# Mutations in a minibinder against cytochrome c

The target was cytochrome c from an unclassified Siphonobacter.

Target sequence: MNIRFILVIGLFSSLPAAAQSKPPADVEKILQKYACLTCHQIDTRVVGPAYKEVARKKYKPEQIVALIHKPDPSHWPSYPPMSPMPQVPKEEALKVARWINSLTVSKK

Starting binder sequence: QSPEERLIETITKLPRNIRKLALQGKISQELADYFIDHMIKYAKKKGSKEGVRLLKNFKKEMKKLYKKLQ

All structures and binding effects described here were computed, and none was measured.

## Q29E

The calculation for Q29E gave essentially unaltered binding. Neither glutamine nor glutamate at this helix 2 position made steady contact with the target. Elsewhere, binder H38 lost its hydrogen bond to the backbone of target P81, at no evident cost. The starting design remained the template.

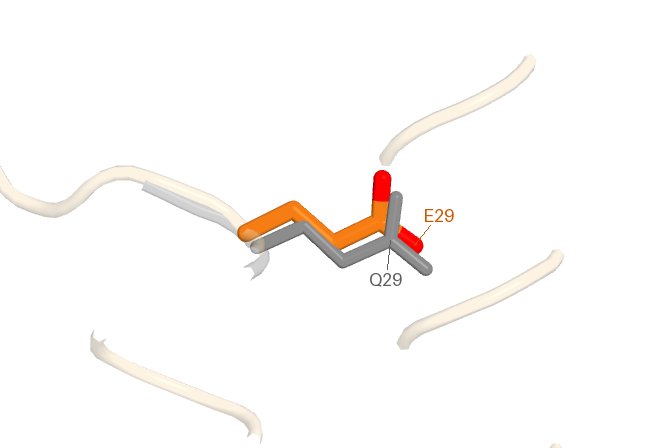
Q29E, with the old side chain gray and the new one orange; target residues, blue in these close-ups, are too distant to appear here. Only one of the repeated predictions is pictured each time, with dashes for its possible hydrogen bonds; the description keeps to bonds found in a majority of the models.

## F35N

Carrying F35N, the binder was greatly impaired in predicted binding. In helix 2, F35 had rested against target T38, S83 and M85, whereas the mutant could not be placed reliably on the target. A small polar amide probably could not replace the ring's broad nonpolar surface. The mutation was discarded.

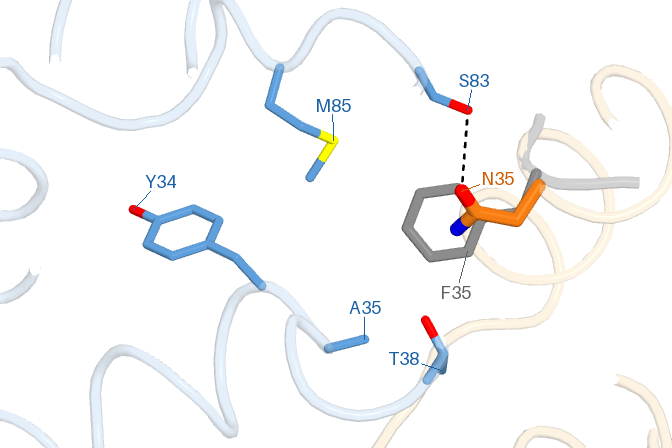
F35N beside target T38, S83 and M85.

## K13L

Once K13L was made, the binder was expected to grip about as tightly as the template. Lysine and leucine both lay against target V46 from helix 1, suggesting that this contact needed hydrocarbon rather than charge. The template stayed as it was.

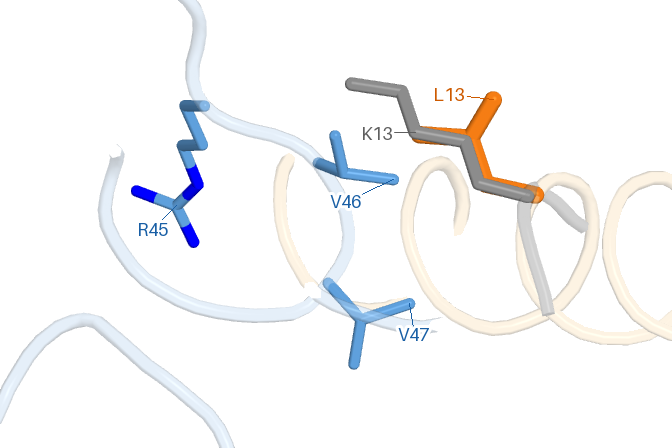
K13L beside target R45, V46 and V47.

## I18R and H38Y

For the I18R/H38Y mutant, predicted binding was far weaker than the template's. I18 in helix 1 had touched target T38, while H38 in helix 2 had contacted and hydrogen-bonded to target P81 and S83. No dependable binding arrangement emerged for the mutant. Either a charge at a nonpolar contact or a larger ring against the target loop could have been responsible. Neither mutation was kept.

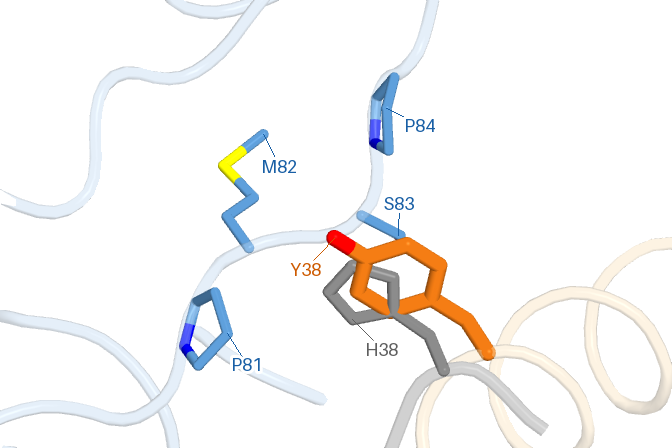
H38Y beside target P81, M82, S83 and P84.

## L21K and Y34Q

With L21K and Y34Q included, the binder was predicted to outbind the template. In helix 1, K21 preserved leucine's contact with target T38. In helix 2, Q34 gave up tyrosine's packing against target S83 and P84, but retained the hydrogen bond to the P84 backbone and added one to target Q87. Binder H38 also shifted its contacts toward target M82.

A flexible amide may have suited this polar edge better than a ring, although neither mutation was tested alone. The double mutant became the template.

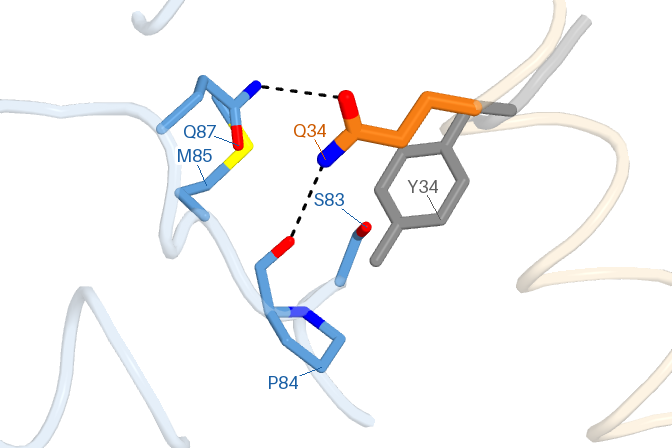
Y34Q beside target S83, P84, M85 and Q87.

## R6S and F35K

Much weaker binding was computed for R6S with F35K. In this template, R6 in helix 1 hydrogen-bonded to the backbone of target P77 and touched S78 and Y79; serine made no lasting contact. Binder K35 reached target A35 and the backbone of target Y34, but lost phenylalanine's contacts with T38, S83 and M85. The earlier F35N result made loss of the ring the likelier cause. Both mutations were dropped.

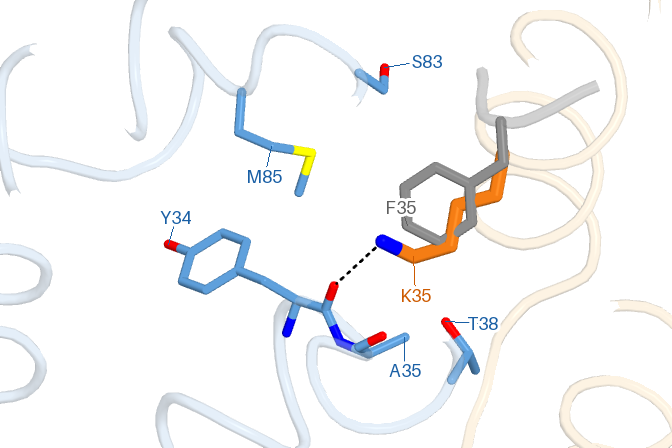
F35K beside target Y34, A35, T38, S83 and M85.

## R6Q and N17G

Carrying R6Q and N17G, both in helix 1, the binder was essentially unchanged in predicted binding. Q6 lost arginine's contacts with the target loop. G17 only grazed target T38, whose backbone had been hydrogen-bonded to N17, and binder K21 also lost contact with T38. These interactions therefore seemed dispensable, which strengthened the case against F35K in the previous mutant. The template was retained.

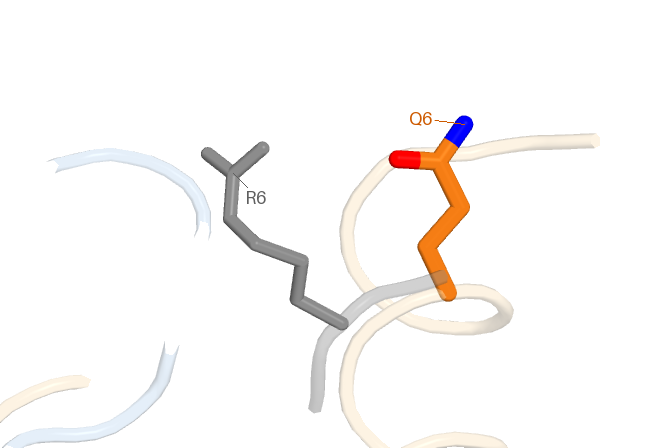
R6Q, with the old binder superimposed on the new pose and no target residue near enough to show.

## K13L and H38N

Once K13L and H38N were made, the modelled binder gripped more tightly than the template. L13 still touched target V46, though without lysine's hydrogen bond to its backbone. N38 kept the hydrogen bond to the target P81 backbone and the contact with S83, but let go of M82. Binder R6 now lay against the like-charged target R45.

These changes did not readily explain the gain. K13L had been neutral on the starting design, hinting that the compact asparagine fitted the loop better, but H38N was never isolated. Both mutations entered the template.

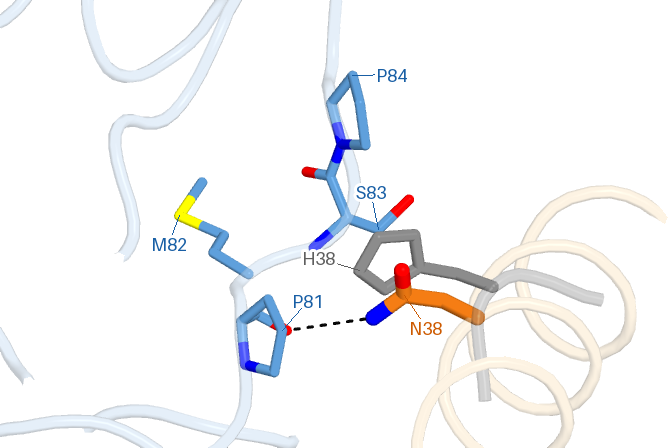
H38N beside target P81, M82, S83 and P84.

## I27H and F35W

For the I27H/F35W mutant, binding was expected to be much weaker than the template's. I27, in the loop between the binder's helices, had touched target A35, and F35 had met target T38 and M85. The mutant's position on the target was uncertain. Tryptophan may have been too bulky, or histidine too polar for the alanine contact. Both were set aside.

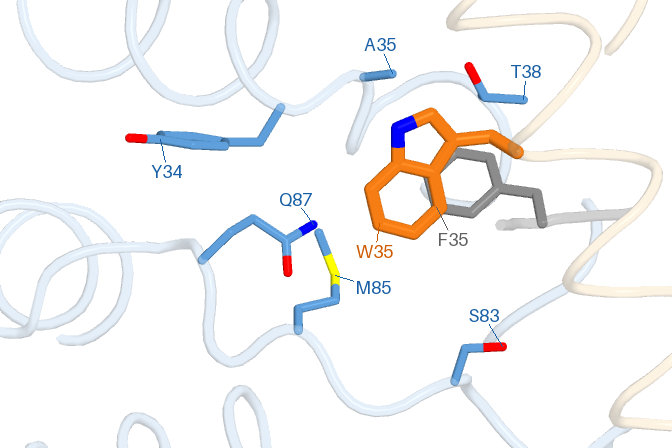
F35W beside target Y34, A35, T38, S83 and M85.

## T12E and K26L

With T12E and K26L present, predicted binding tracked the template closely. Position 12 in helix 1 stayed clear of the target with either residue. In the binder's loop, K26 had only brushed target Q32 and A35, while leucine settled against Q32. This peripheral contact apparently added little, and neither mutation was adopted.

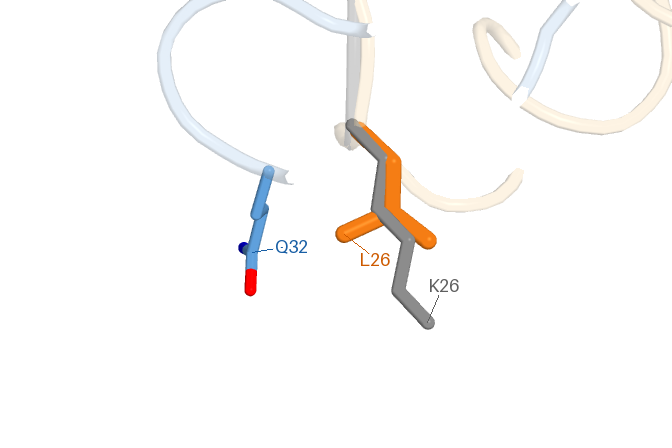
K26L beside target Q32.

## L14I

Computed binding for L14I was far weaker. Both leucine and isoleucine contacted target V47 from helix 1, so the contacts alone did not explain the loss. Isoleucine branches closer to the backbone, which may have disturbed a close fit or the helix itself. The template kept L14.

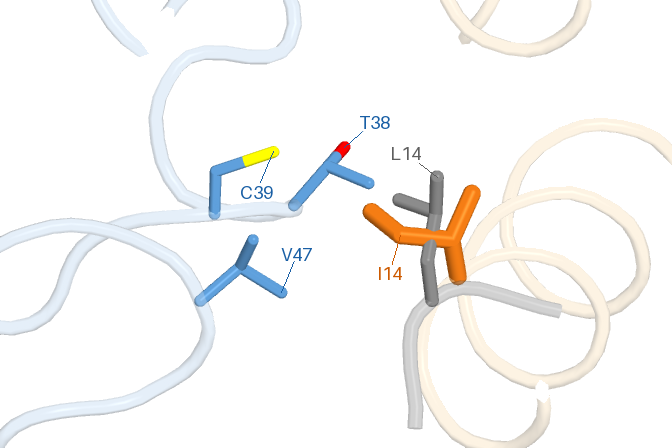
L14I beside target T38, C39 and V47.

## K21E

Carrying K21E, the binder was predicted to bind much as before. Lysine had touched target L37 and T38; glutamate lost L37 but stayed against T38 and hydrogen-bonded to it. Since reversing the charge made little difference, the position probably did not depend on a particular charge. K21 was retained.

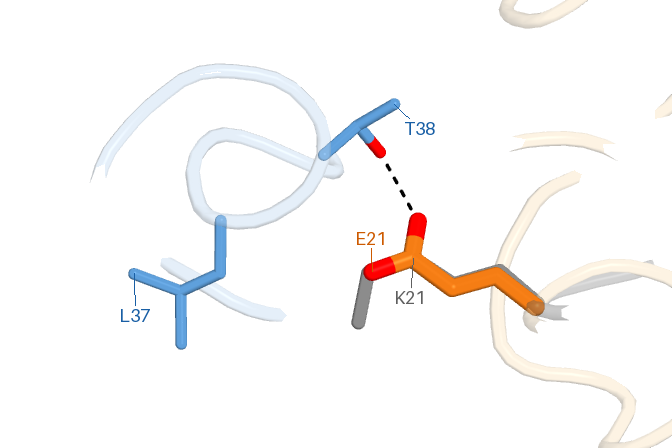
K21E beside target L37 and T38.

## P15E

Once P15E was made, the binder was expected to hold the target more tightly than the template did. Neither residue had a steady target contact, and the only change noted elsewhere was that binder R6 stopped packing against target R45. The benefit was perhaps indirect: proline lacks a backbone amide hydrogen, so its replacement may have steadied helix 1 near L14. This mutant became the template.

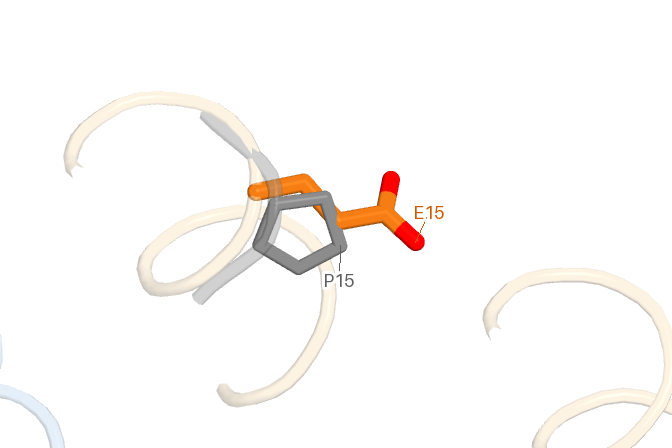
P15E, with no target residue close enough to be drawn.

## K26R

For the K26R mutant, expected binding was on par with the template's. Arginine lay against target Q32 just as lysine had. Together with the leucine tried earlier, this suggested a tolerant loop position. The mutation was not carried forward.

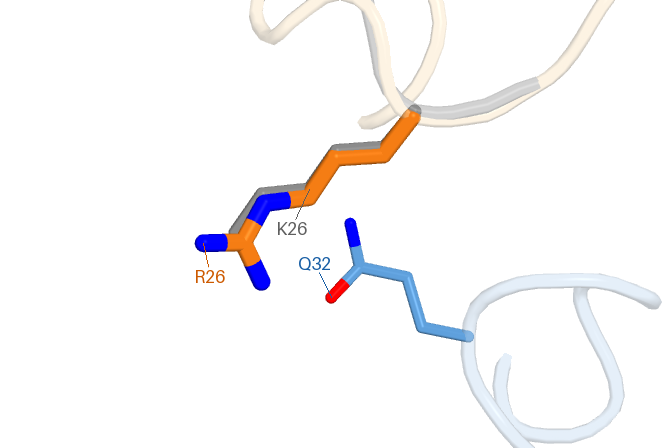
K26R beside target Q32.

## L31K

With L31K included, the binder underperformed the template in predicted binding. L31 in helix 2 had nestled against target Y34 and M85, whereas lysine touched target A35 instead. Binder N17, I27 and Q34 also lost interactions with target T38, A35 and S83, respectively. New contacts in helix 1, including a salt bridge from binder E9 to target R45, did not compensate. The aromatic and methionine side chains probably needed a nonpolar partner, and L31 stayed.

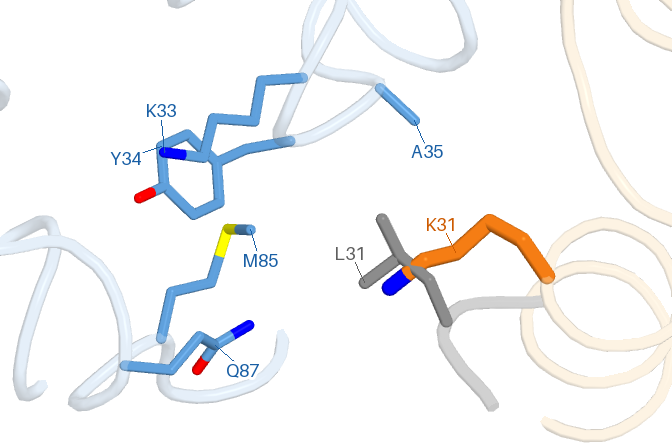
L31K beside target Y34, A35 and M85.

## Y42P

The calculation for Y42P gave weaker binding. Y42 in helix 2 had covered target P80 and P81, but proline reached only P81. Added contacts from binder T10 to target P80 and binder F35 to target A35 did not offset the change. Aromatic rings stack well against prolines, and a proline within helix 2 may also have distorted it. Y42 was kept.

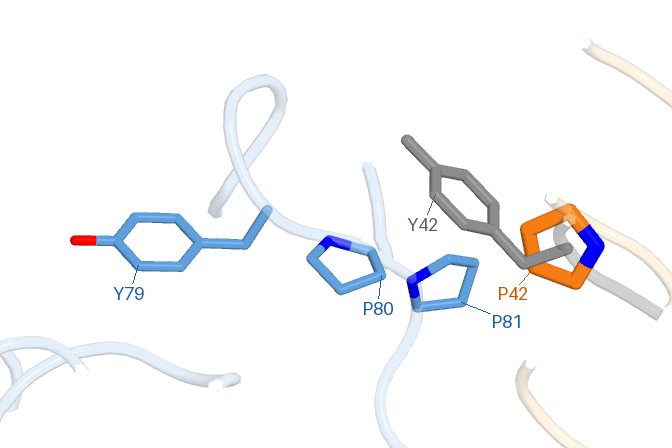
Y42P beside target Y79, P80 and P81.

## N17D and L31I

Carrying N17D and L31I, the binder was severely impaired in predicted binding. D17 still touched and hydrogen-bonded to target T38, but no longer through the target's backbone. I31 kept contact with target Y34 and lost M85, as lysine had also lost it. Position 17 had tolerated glycine, so the altered shape at 31 was a plausible cause, though aspartate's charge could not be excluded. Neither mutation was kept.

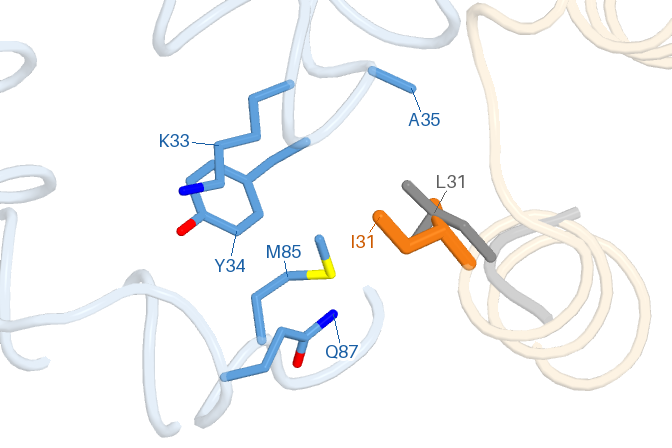
L31I beside target Y34, A35 and M85.

## The final design

The best design carried K13L, P15E, L21K, Y34Q and H38N. It was predicted to bind far better than the starting design, with a confidently modelled interface.

Final binder sequence: QSPEERLIETITLLERNIRKKALQGKISQELADQFIDNMIKYAKKKGSKEGVRLLKNFKKEMKKLYKKLQ

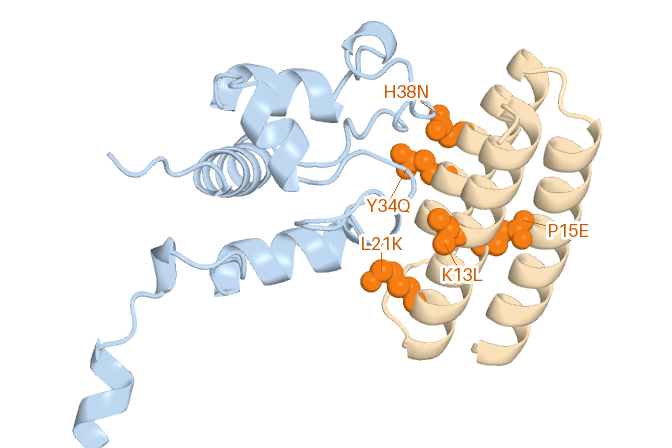
The final complex, with the target pale blue, the binder pale orange and the side chains that differ from the start as orange spheres.

## What this target wants from a binder

The predictions favored nonpolar side chains of particular shapes at the heart of the interface: binder F35 against target T38 and M85, L31 against target Y34 and M85, L14 against target V47, and Y42 over target P80 and P81. Binder T10, I27 and M39 added contacts with target V47, A35 and P80, but were not tested individually.

Along the target's P81–Q87 loop, the predictions favored amides, with binder N38 bonding to the P81 backbone and Q34 to S83, Q87 and the P84 backbone, although each arrived with a second mutation. Glutamate was preferred to proline at binder position 15, away from the target. Binder positions 12, 13, 21, 26 and 29 tolerated the changes tried.

The predictions argued against polar or charged residues at binder positions 31 and 35, isoleucine at 14 and proline at 42. Larger rings at 35 or 38, arginine at 18, histidine at 27, aspartate at 17 and isoleucine at 31 also called for caution, though each was seen only in a double mutant.